Nanobody variants against a bacterial PIN domain-containing protein

The nanobody covers a mostly helical surface of its target, a bacterial PIN domain-containing protein. Aromatic and aliphatic side chains lie there among lysines, arginines and other polar residues.

Target sequence: MRDKVFLDTNVIVYLFDKSEDKKHKTAKELFNKCVLERELFISAQVINEFVVIASQKIKNPLSLEEIKKRIAFLSDAAIVVNISLATCNSAINLKSQHKISYWDALIAASALENKCAVLYTEDLHNGLVINDKLSVSNPFL

Starting nanobody (VHH): EVQLVESGGGLVQAGGSLRLSCVASGISFGRLLQAWYRQPPGNERDWVATIIGDYTFEADSVKGRFTVSRDNAKNTLYLQMNSLEPEDTATYYCWDRKQQIWGQGTLVTVSS

Structure prediction before any mutation:
């Protein structure tokens, strides 16, 4: 069974945002490696954040039609997991334990709930280990 | 029985082109993940290109020269290989992620 990995929203945004040339290339390479060699997870939170960021905040915003195509692609490539009340409660505990934002804690809780070994993100300390099970890696360093 | 069968390999001069085909039976490629790999003589199998839905990814060594595509009506994966170099000499394999299966391979020899 392949190792399970989780991609945070910023990795997904860079995958489709060509205006950040170096980070776009890094995200593409990481994504391809993950889909070939690992079991790849993202959550409903990642999808929701992607919709807002890609439609409104990146330098060249995507149309809603294009965003639907990107979401379809992500569902073809990755396992998209739900967020439950149990996920939220776990995130509250992680926020207290690690002094991180709730939204980052919710990403980490989703990764832990699905038994992911690695969380790829720009936003948490590279090398952080959560609950002795989840390693945080910043692929853009 | 699920099978992948590659074809289109052969001997070609440097700078030439070939198109490889991989026909699937027993499964449908659909929008799923397929890939091309190659094994140079005496070496390990290396990744060449991936297709997922409408998106493609290529190894740096073949970027701009090789194009992966898929025709779902024919249940066939293609690799268009242009500007071939002697270093591209290898047995080329089709791979399906869902079934974790390989084809038997097709030999491409690029002479200088």
């Amino acid at each position: 069974m392949r190792d399970k990995v989780f991609l945070d929203t910023n990795v997904i945004v860079y995958l489709f945002d060509k205006s950040e040339d170096k980070k776009h290339k890094t995200a593409k390479e990481l994504f391809n490696k993950c889909v070939l060699e690992r079991e790849l997870f993202i959550s409903a939170q990642v999808i929701n954040e992607f919709v807002v960021i890609a439609s409104q905040k990146i330098k060249n915003p995507l149309s809603l039609e294009e965003i639907k195509k990107r979401i379809a692609f992500l569902s073809d490539a990755a396992i998209v997991v739900n967020i439950s009340l149990a996920t939220c409660n776990s995130a509250i505990n992680l926020k207290s334990q690690h002094k991180i934002s709730y939204w980052d804690a919710l990403i980490a809780a989703s990764a832990l709930e699905n038994k992911c070994a690695v969380l790829y993100t720009e936003d948490l300390h590279n090398g952080l280990v959560i609950n002795d099970k989840l390693s945080v890696s910043n692929p853009f360093l | 029985e699920v099978q992948l069968v590659e074809s289109g390999g052969g001997l070609v001069q440097a700078g030439g082109s070939l198109r490889l085909s991989c026909v699937a039976s027993g499964i449908s490629f659909g929008r799923l993940l397929q890939a091309w790999y190659r094994q140079p003589p005496g070496n390990e199998r290396d990744w060449v290109a991936t297709i997922i839905g409408d998106y493609t990814f290529e190894a740096d060594s073949v970027k701009g020269r090789f194009t992966v595509s898929r025709d779902n009506a024919k249940n066939t994966l293609y690799l268009q290989m242009n500007s071939l170099e002697p270093e591209d000499t290898a047995t080329y394999y089709c791979w399906d992620r869902k079934q974790q299966i390989w084809g038997q391979g097709t030999l491409v020899t690029v002479s200088s």

All structures and outcomes here are computed, and none has been measured. Residues are numbered sequentially along each chain, not by an antibody scheme. Mutations are always in the binder, and each variant is made from and compared with the incumbent, the best design so far.

1. F57Q/R97K ranks far worse than the starting design. In the start, CDR2 Phe57 lies against target Lys28, Phe31, Asn32 and Phe73, while CDR3 Arg97 hydrogen-bonds to the backbone of target Val35. The variant cannot be placed reliably, so its contacts are unknown. A polar glutamine may be a poor partner for the two target rings, but its effect is not separated from that of the lysine.

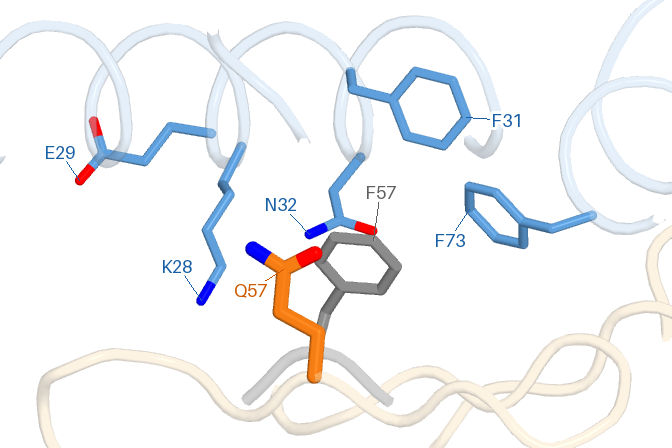
F57Q beside target Lys28, Phe31, Asn32 and Phe73, with the old side chain in gray, the new one in orange and target residues in blue. The close-ups each come from a single predicted structure, whose polar contacts are dashed; the description keeps to bonds found in a majority of the models.

2. With L33M/T50M/Y55N, the design ranks worse. In CDR2, Tyr55 touches target Phe16, Arg70 and Phe73 and hydrogen-bonds to Arg70, whereas the shorter Asn55 reaches only Phe73. Binder Met50 gives up the threonine's hydrogen bond to target Asn32, and binder Trp47 and Phe57 also lose some packing. Both new methionines reach target Leu36, which apparently does not make up for these losses.

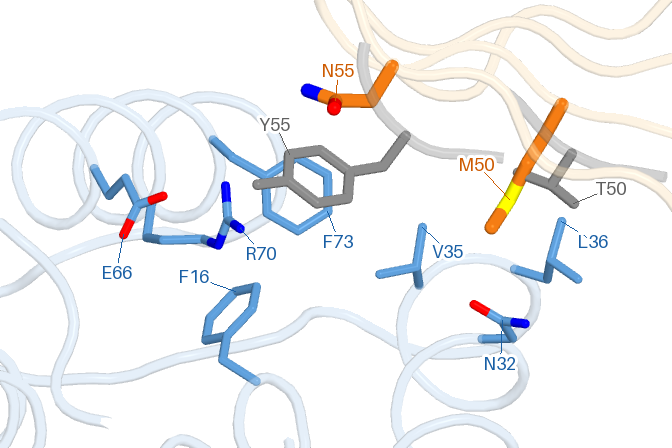
Y55N and T50M with target Phe16, Asn32, Leu36, Arg70 and Phe73.

3. L33F/I52F also ranks worse, leaving the start as incumbent. CDR1 Phe33 extends beyond target Val35 to Phe73 and Ala77, while CDR2 Phe52 leaves Val35 and Ala77 and picks up Ala72. The nanobody shifts, making new framework contacts but losing the salt bridge from its Arg31 to target Asp76. The two rings together may be too bulky for the original fit.

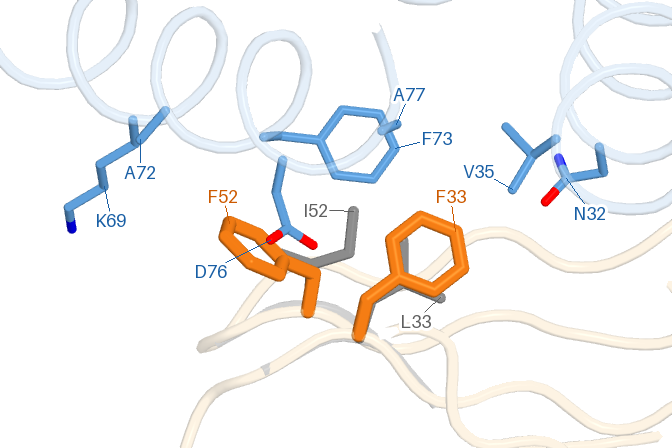
I52F and L33F near target Val35, Ala72, Phe73, Asp76 and Ala77, with the old binder laid onto the new pose.

4. Y55F/Q100R ranks better and becomes the incumbent. Lacking the hydroxyl, binder Phe55 loses the hydrogen bond to target Arg70, but it keeps the ring's packing and adds target Lys69. In CDR3, Gln100 has no lasting contact, whereas Arg100 hydrogen-bonds to the backbone of target Val35 and Leu36 and rests against target Arg2 despite their like charges. Arginine is well suited to backbone carbonyls, and these bonds may offset the loss of binder Arg31's salt bridge to target Asp76. Either mutation could account for the gain.

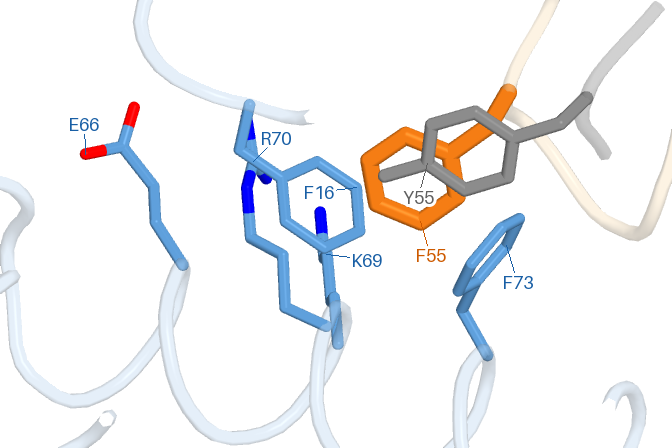
Y55F among target Phe16, Lys69, Arg70 and Phe73.

5. The variant F57M/R100E ranks far worse than the new incumbent. Binder Met57 retains the phenylalanine's contacts with target Leu15, Lys28 and Phe73 and adds Phe31. Binder Glu100 forms a salt bridge with target Arg2, but a carboxylate cannot donate the arginine's hydrogen bonds to the backbone. Those bonds plausibly matter more than matching the nearby charge, although the methionine may share the blame.

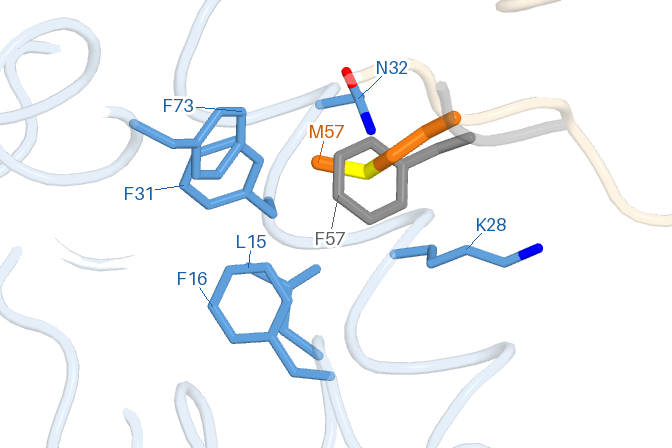
F57M with target Leu15, Lys28, Phe31 and Phe73.

6. I52L/F57Y/R100G ranks far worse as well. Binder Leu52 loses touch with target Ala77, and binder Tyr57 trades target Leu15 for Phe31 and a hydrogen bond to Asn32. Gly100, having no side chain, keeps none of the arginine's contacts. Losing the backbone bonds is again a likely cost, though the three mutations cannot be weighed separately.

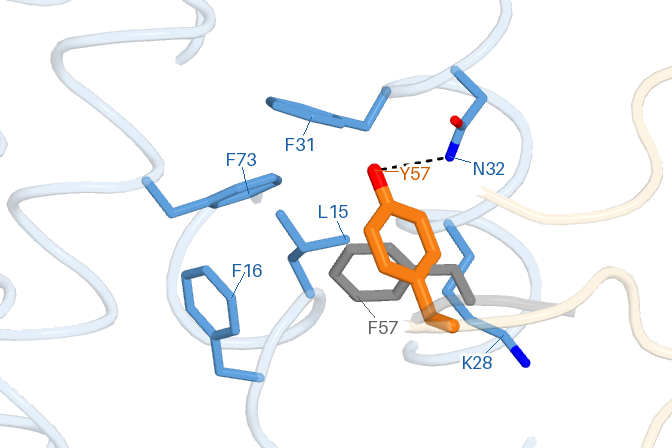
F57Y beside target Leu15, Phe31, Asn32 and Phe73.

7. On its own, D54E ranks better, and it is carried forward. CDR2 Asp54 makes no consistent contact, while Glu54 lies against target Lys69 and forms a salt bridge with it. The charge is unchanged, so the likely benefit is reach: one more methylene brings the carboxylate to the lysine.

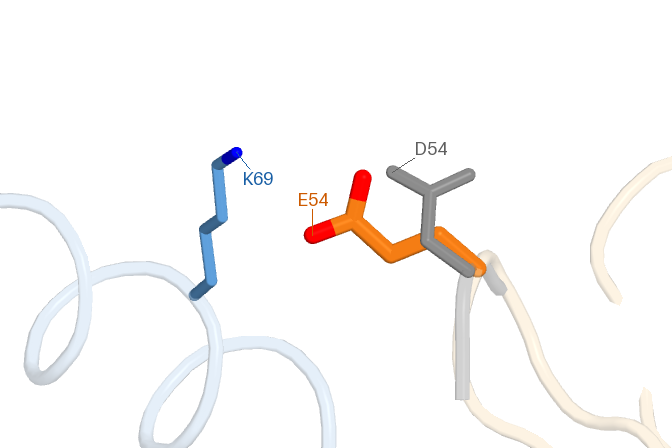
D54E and target Lys69.

8. T50S/F57Y/R97Y ranks far worse. In the incumbent, Thr50 hydrogen-bonds to target Asn32, Phe57 sits against target Leu15, Lys28 and Phe73, and Arg97 touches target Val35 and bonds to the backbone of Ala77. No dependable arrangement emerges for the variant, so contacts cannot show which of these changes does the damage.

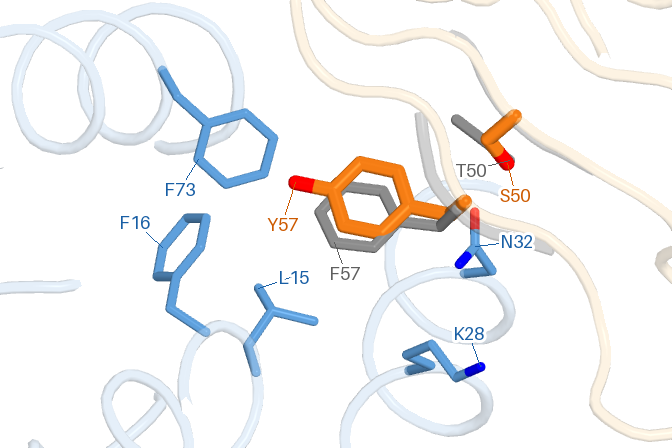
F57Y and T50S near target Leu15, Lys28, Asn32 and Phe73, with the variant laid onto the earlier design's pose.

9. I52A/F57L ranks better and takes over as incumbent. Binder Ala52 still touches target Phe73 and Asp76 but lets go of Ala77, and binder Leu57 keeps the phenylalanine's partners while adding target Phe31. Elsewhere, binder Leu33 and Arg97 gain packing against target Ala77, and binder Thr50 against target Phe73. Smaller side chains may let their neighbours settle closer. The pair wins despite losing packing on target Lys69 and a salt bridge from binder Asp60 to target Lys25.

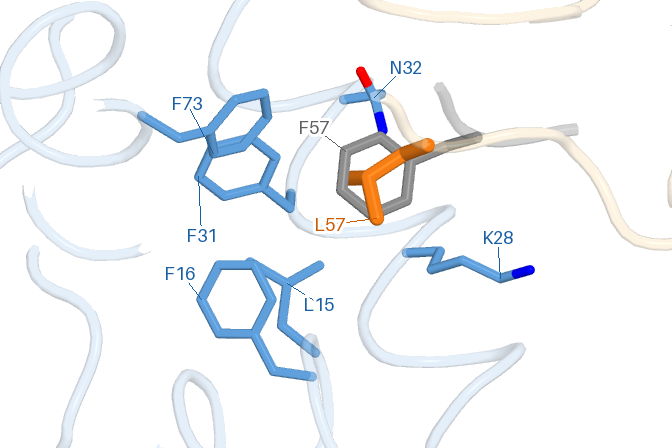
F57L among target Leu15, Lys28, Phe31 and Phe73.

10. With L57Y/R100M, the ranking is far worse. Binder Tyr57 gains a hydrogen bond to target Asn32 but loses Phe31, and binder Met100 only grazes target Leu36. Methionine is long, but its side chain cannot donate hydrogen bonds to a backbone. As in variant 6, a tyrosine at 57 comes together with the loss of Arg100, so either or both may be responsible.

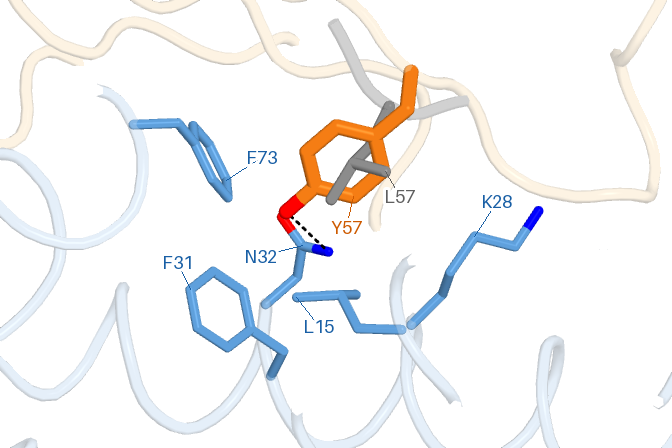
L57Y with target Leu15, Lys28, Phe31, Asn32 and Phe73.

11. F55Y/A59F ranks worse. Binder Tyr55 covers the same target residues as the phenylalanine, Phe16, Arg70 and Phe73, without recovering its original hydrogen bond. CDR2 Ala59 just brushes target Lys28, whereas Phe59 lies against target Glu29. A hydroxyl with no partner on the target and a nonpolar ring beside an acid could each carry a cost, but the contacts do not settle the matter.

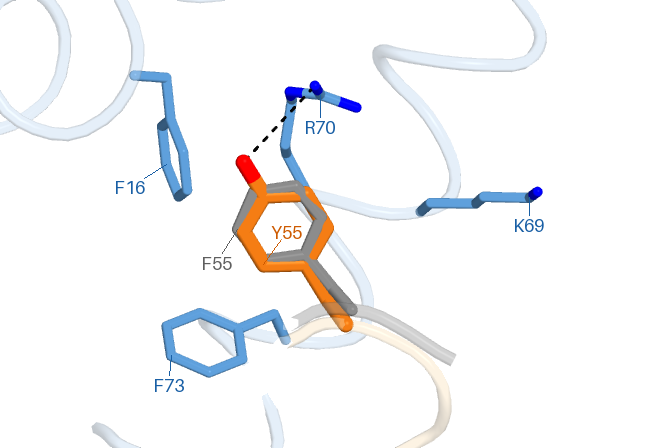
F55Y beside target Phe16, Lys69, Arg70 and Phe73.

12. E58D leaves the ranking about level and is not kept. Both residues at this CDR2 position hydrogen-bond to target Lys28 through their own backbone. That probably explains why side-chain length matters little here, unlike at binder position 54.

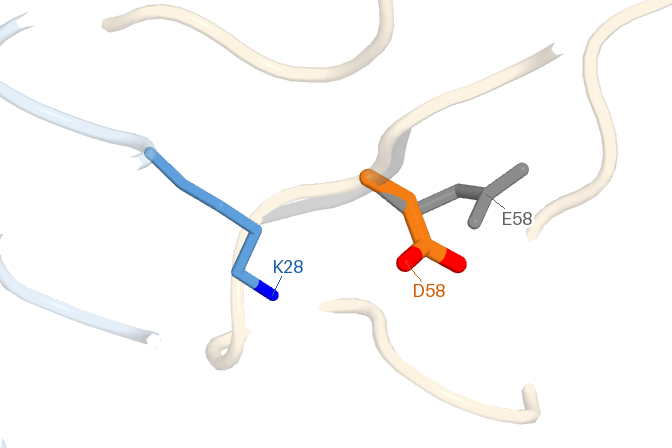
E58D and target Lys28.

13. The pair Q34L/R97H ranks far worse. Binder His97 still touches target Val35 but loses the arginine's packing and backbone bond at Ala77, and binder Leu33 and Leu57 shed nonpolar contacts too. Histidine may be too short to span the site. CDR1 position 34 has no stable contact with the target before or after, so any effect of the leucine is presumably indirect, through the nanobody's own structure.

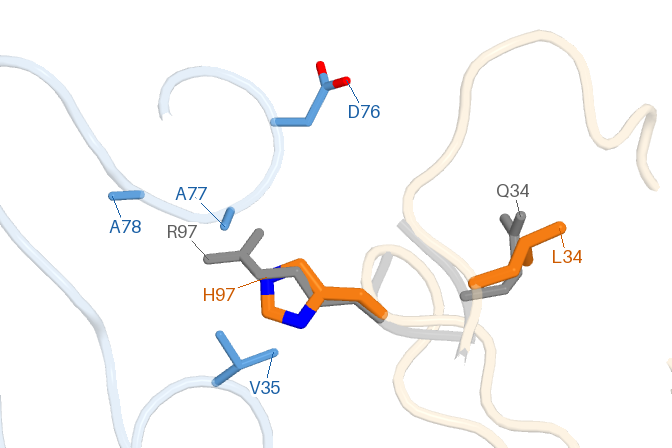
R97H and Q34L with target Val35, Asp76 and Ala77.

14. L32M/F55L ranks about the same as the incumbent, which stays. CDR1 position 32 only skims target Asp76 with either side chain. Binder Leu55 holds on to target Arg70 and Phe73 and exchanges Phe16 for Lys69, while binder Leu57 loses target Lys28. This suggests that a sizeable nonpolar side chain can serve at 55 without being aromatic.

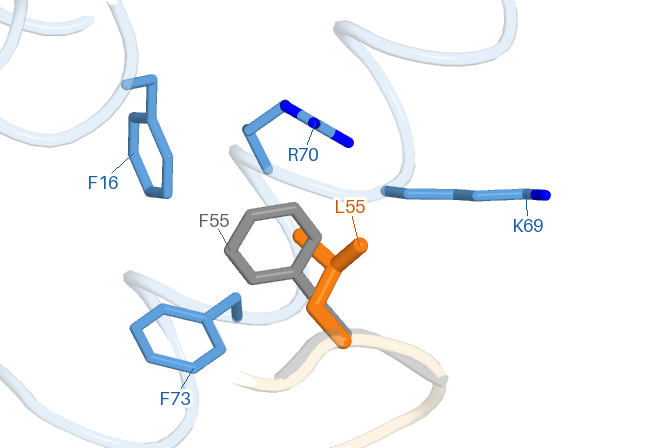
F55L among target Phe16, Lys69, Arg70 and Phe73.

15. L33Y/R97K roughly ties with the incumbent and is not adopted. Binder Tyr33 keeps the leucine's contacts with target Val35 and Ala77 and adds a hydrogen bond to Asn32. Binder Lys97 also spans Val35 and Ala77, though without the arginine's backbone bond, and binder Leu57 loses target Phe31. The gains and losses may cancel, or each may matter little.

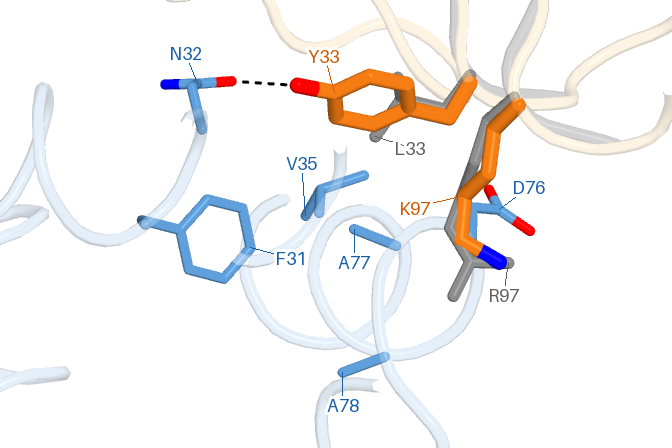
L33Y and R97K near target Asn32, Val35 and Ala77.

16. R31G/G53A/R97K ranks better, and all three mutations are carried forward. By this stage CDR1 Arg31 has only a marginal contact with target Asp76, so glycine gives up little. In CDR2, Ala53 gains a contact with target Ala72, and in CDR3, Lys97 retains the packing on target Val35 and Ala77 without the backbone bond. The added methyl is a plausible source of the gain, as is less positive charge near a target surface rich in basic residues, but neither is tested alone.

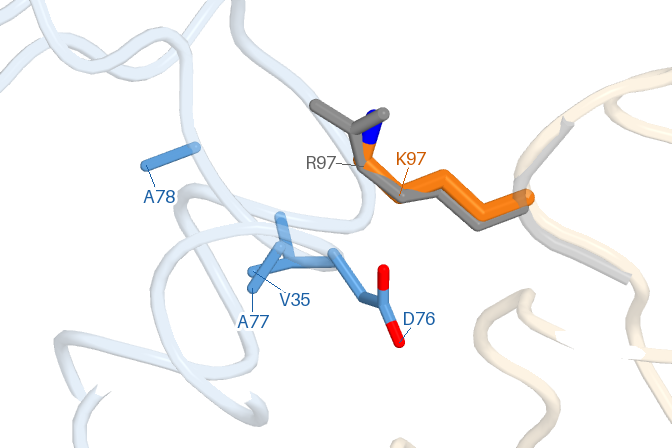
R97K beside target Val35, Asp76 and Ala77.

17. L32Y/K97W ranks worse. Binder Tyr32, like the leucine before it, scarcely meets target Asp76. Binder Trp97 keeps target Ala77 but loses Val35, which suggests that a rigid ring bridges the two less well than a flexible chain.

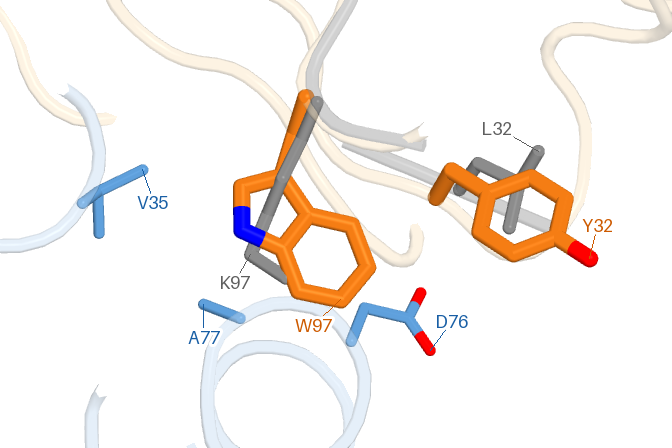
K97W and L32Y with target Val35, Asp76 and Ala77.

The best design overall is variant 16, which carries R31G/I52A/G53A/D54E/Y55F/F57L/R97K/Q100R. It ranks far better than the start, and its interface is predicted with confidence.

Final sequence: EVQLVESGGGLVQAGGSLRLSCVASGISFGGLLQAWYRQPPGNERDWVATIAAEFTLEADSVKGRFTVSRDNAKNTLYLQMNSLEPEDTATYYCWDKKQRIWGQGTLVTVSS

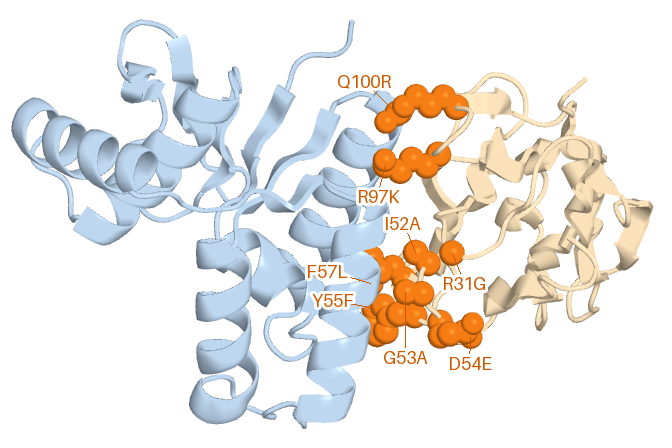
The whole final complex, with the target in pale blue, the binder in pale orange and side chains that differ from the start as orange spheres.

The predictions favor a binder that covers the target's nonpolar patch of Leu15, Phe16, Phe31 and Phe73 with moderately sized hydrophobic side chains from CDR2. In the best design these are Leu57 and Phe55, with leucine apparently tolerated at 55. Alanines at 52 and 53 fit against target Ala72, Phe73 and Asp76. At binder position 54, glutamate is favored over aspartate, the only gain traced to a single mutation, although its salt bridge to target Lys69 is not among the final contacts. Binder Thr50 and framework Trp47 supply hydrogen bonds to target Asn32.

In CDR3, the predictions favor arginine at 100, which bonds to the target backbone at Val35, Leu36 and Arg38. Position 97 suits a long, flexible lysine or arginine that joins binder Leu33 across target Val35 and Ala77, while binder Tyr37, Trp95 and Trp102 surround target Leu36.

The changes to avoid all come from combined mutations, so each is a caution only. Designs rank worse when they replace Arg100, even with a charge that complements target Arg2, or carry tyrosine or glutamine at 57, asparagine at 55, a ring at 97, or phenylalanines at both 33 and 52.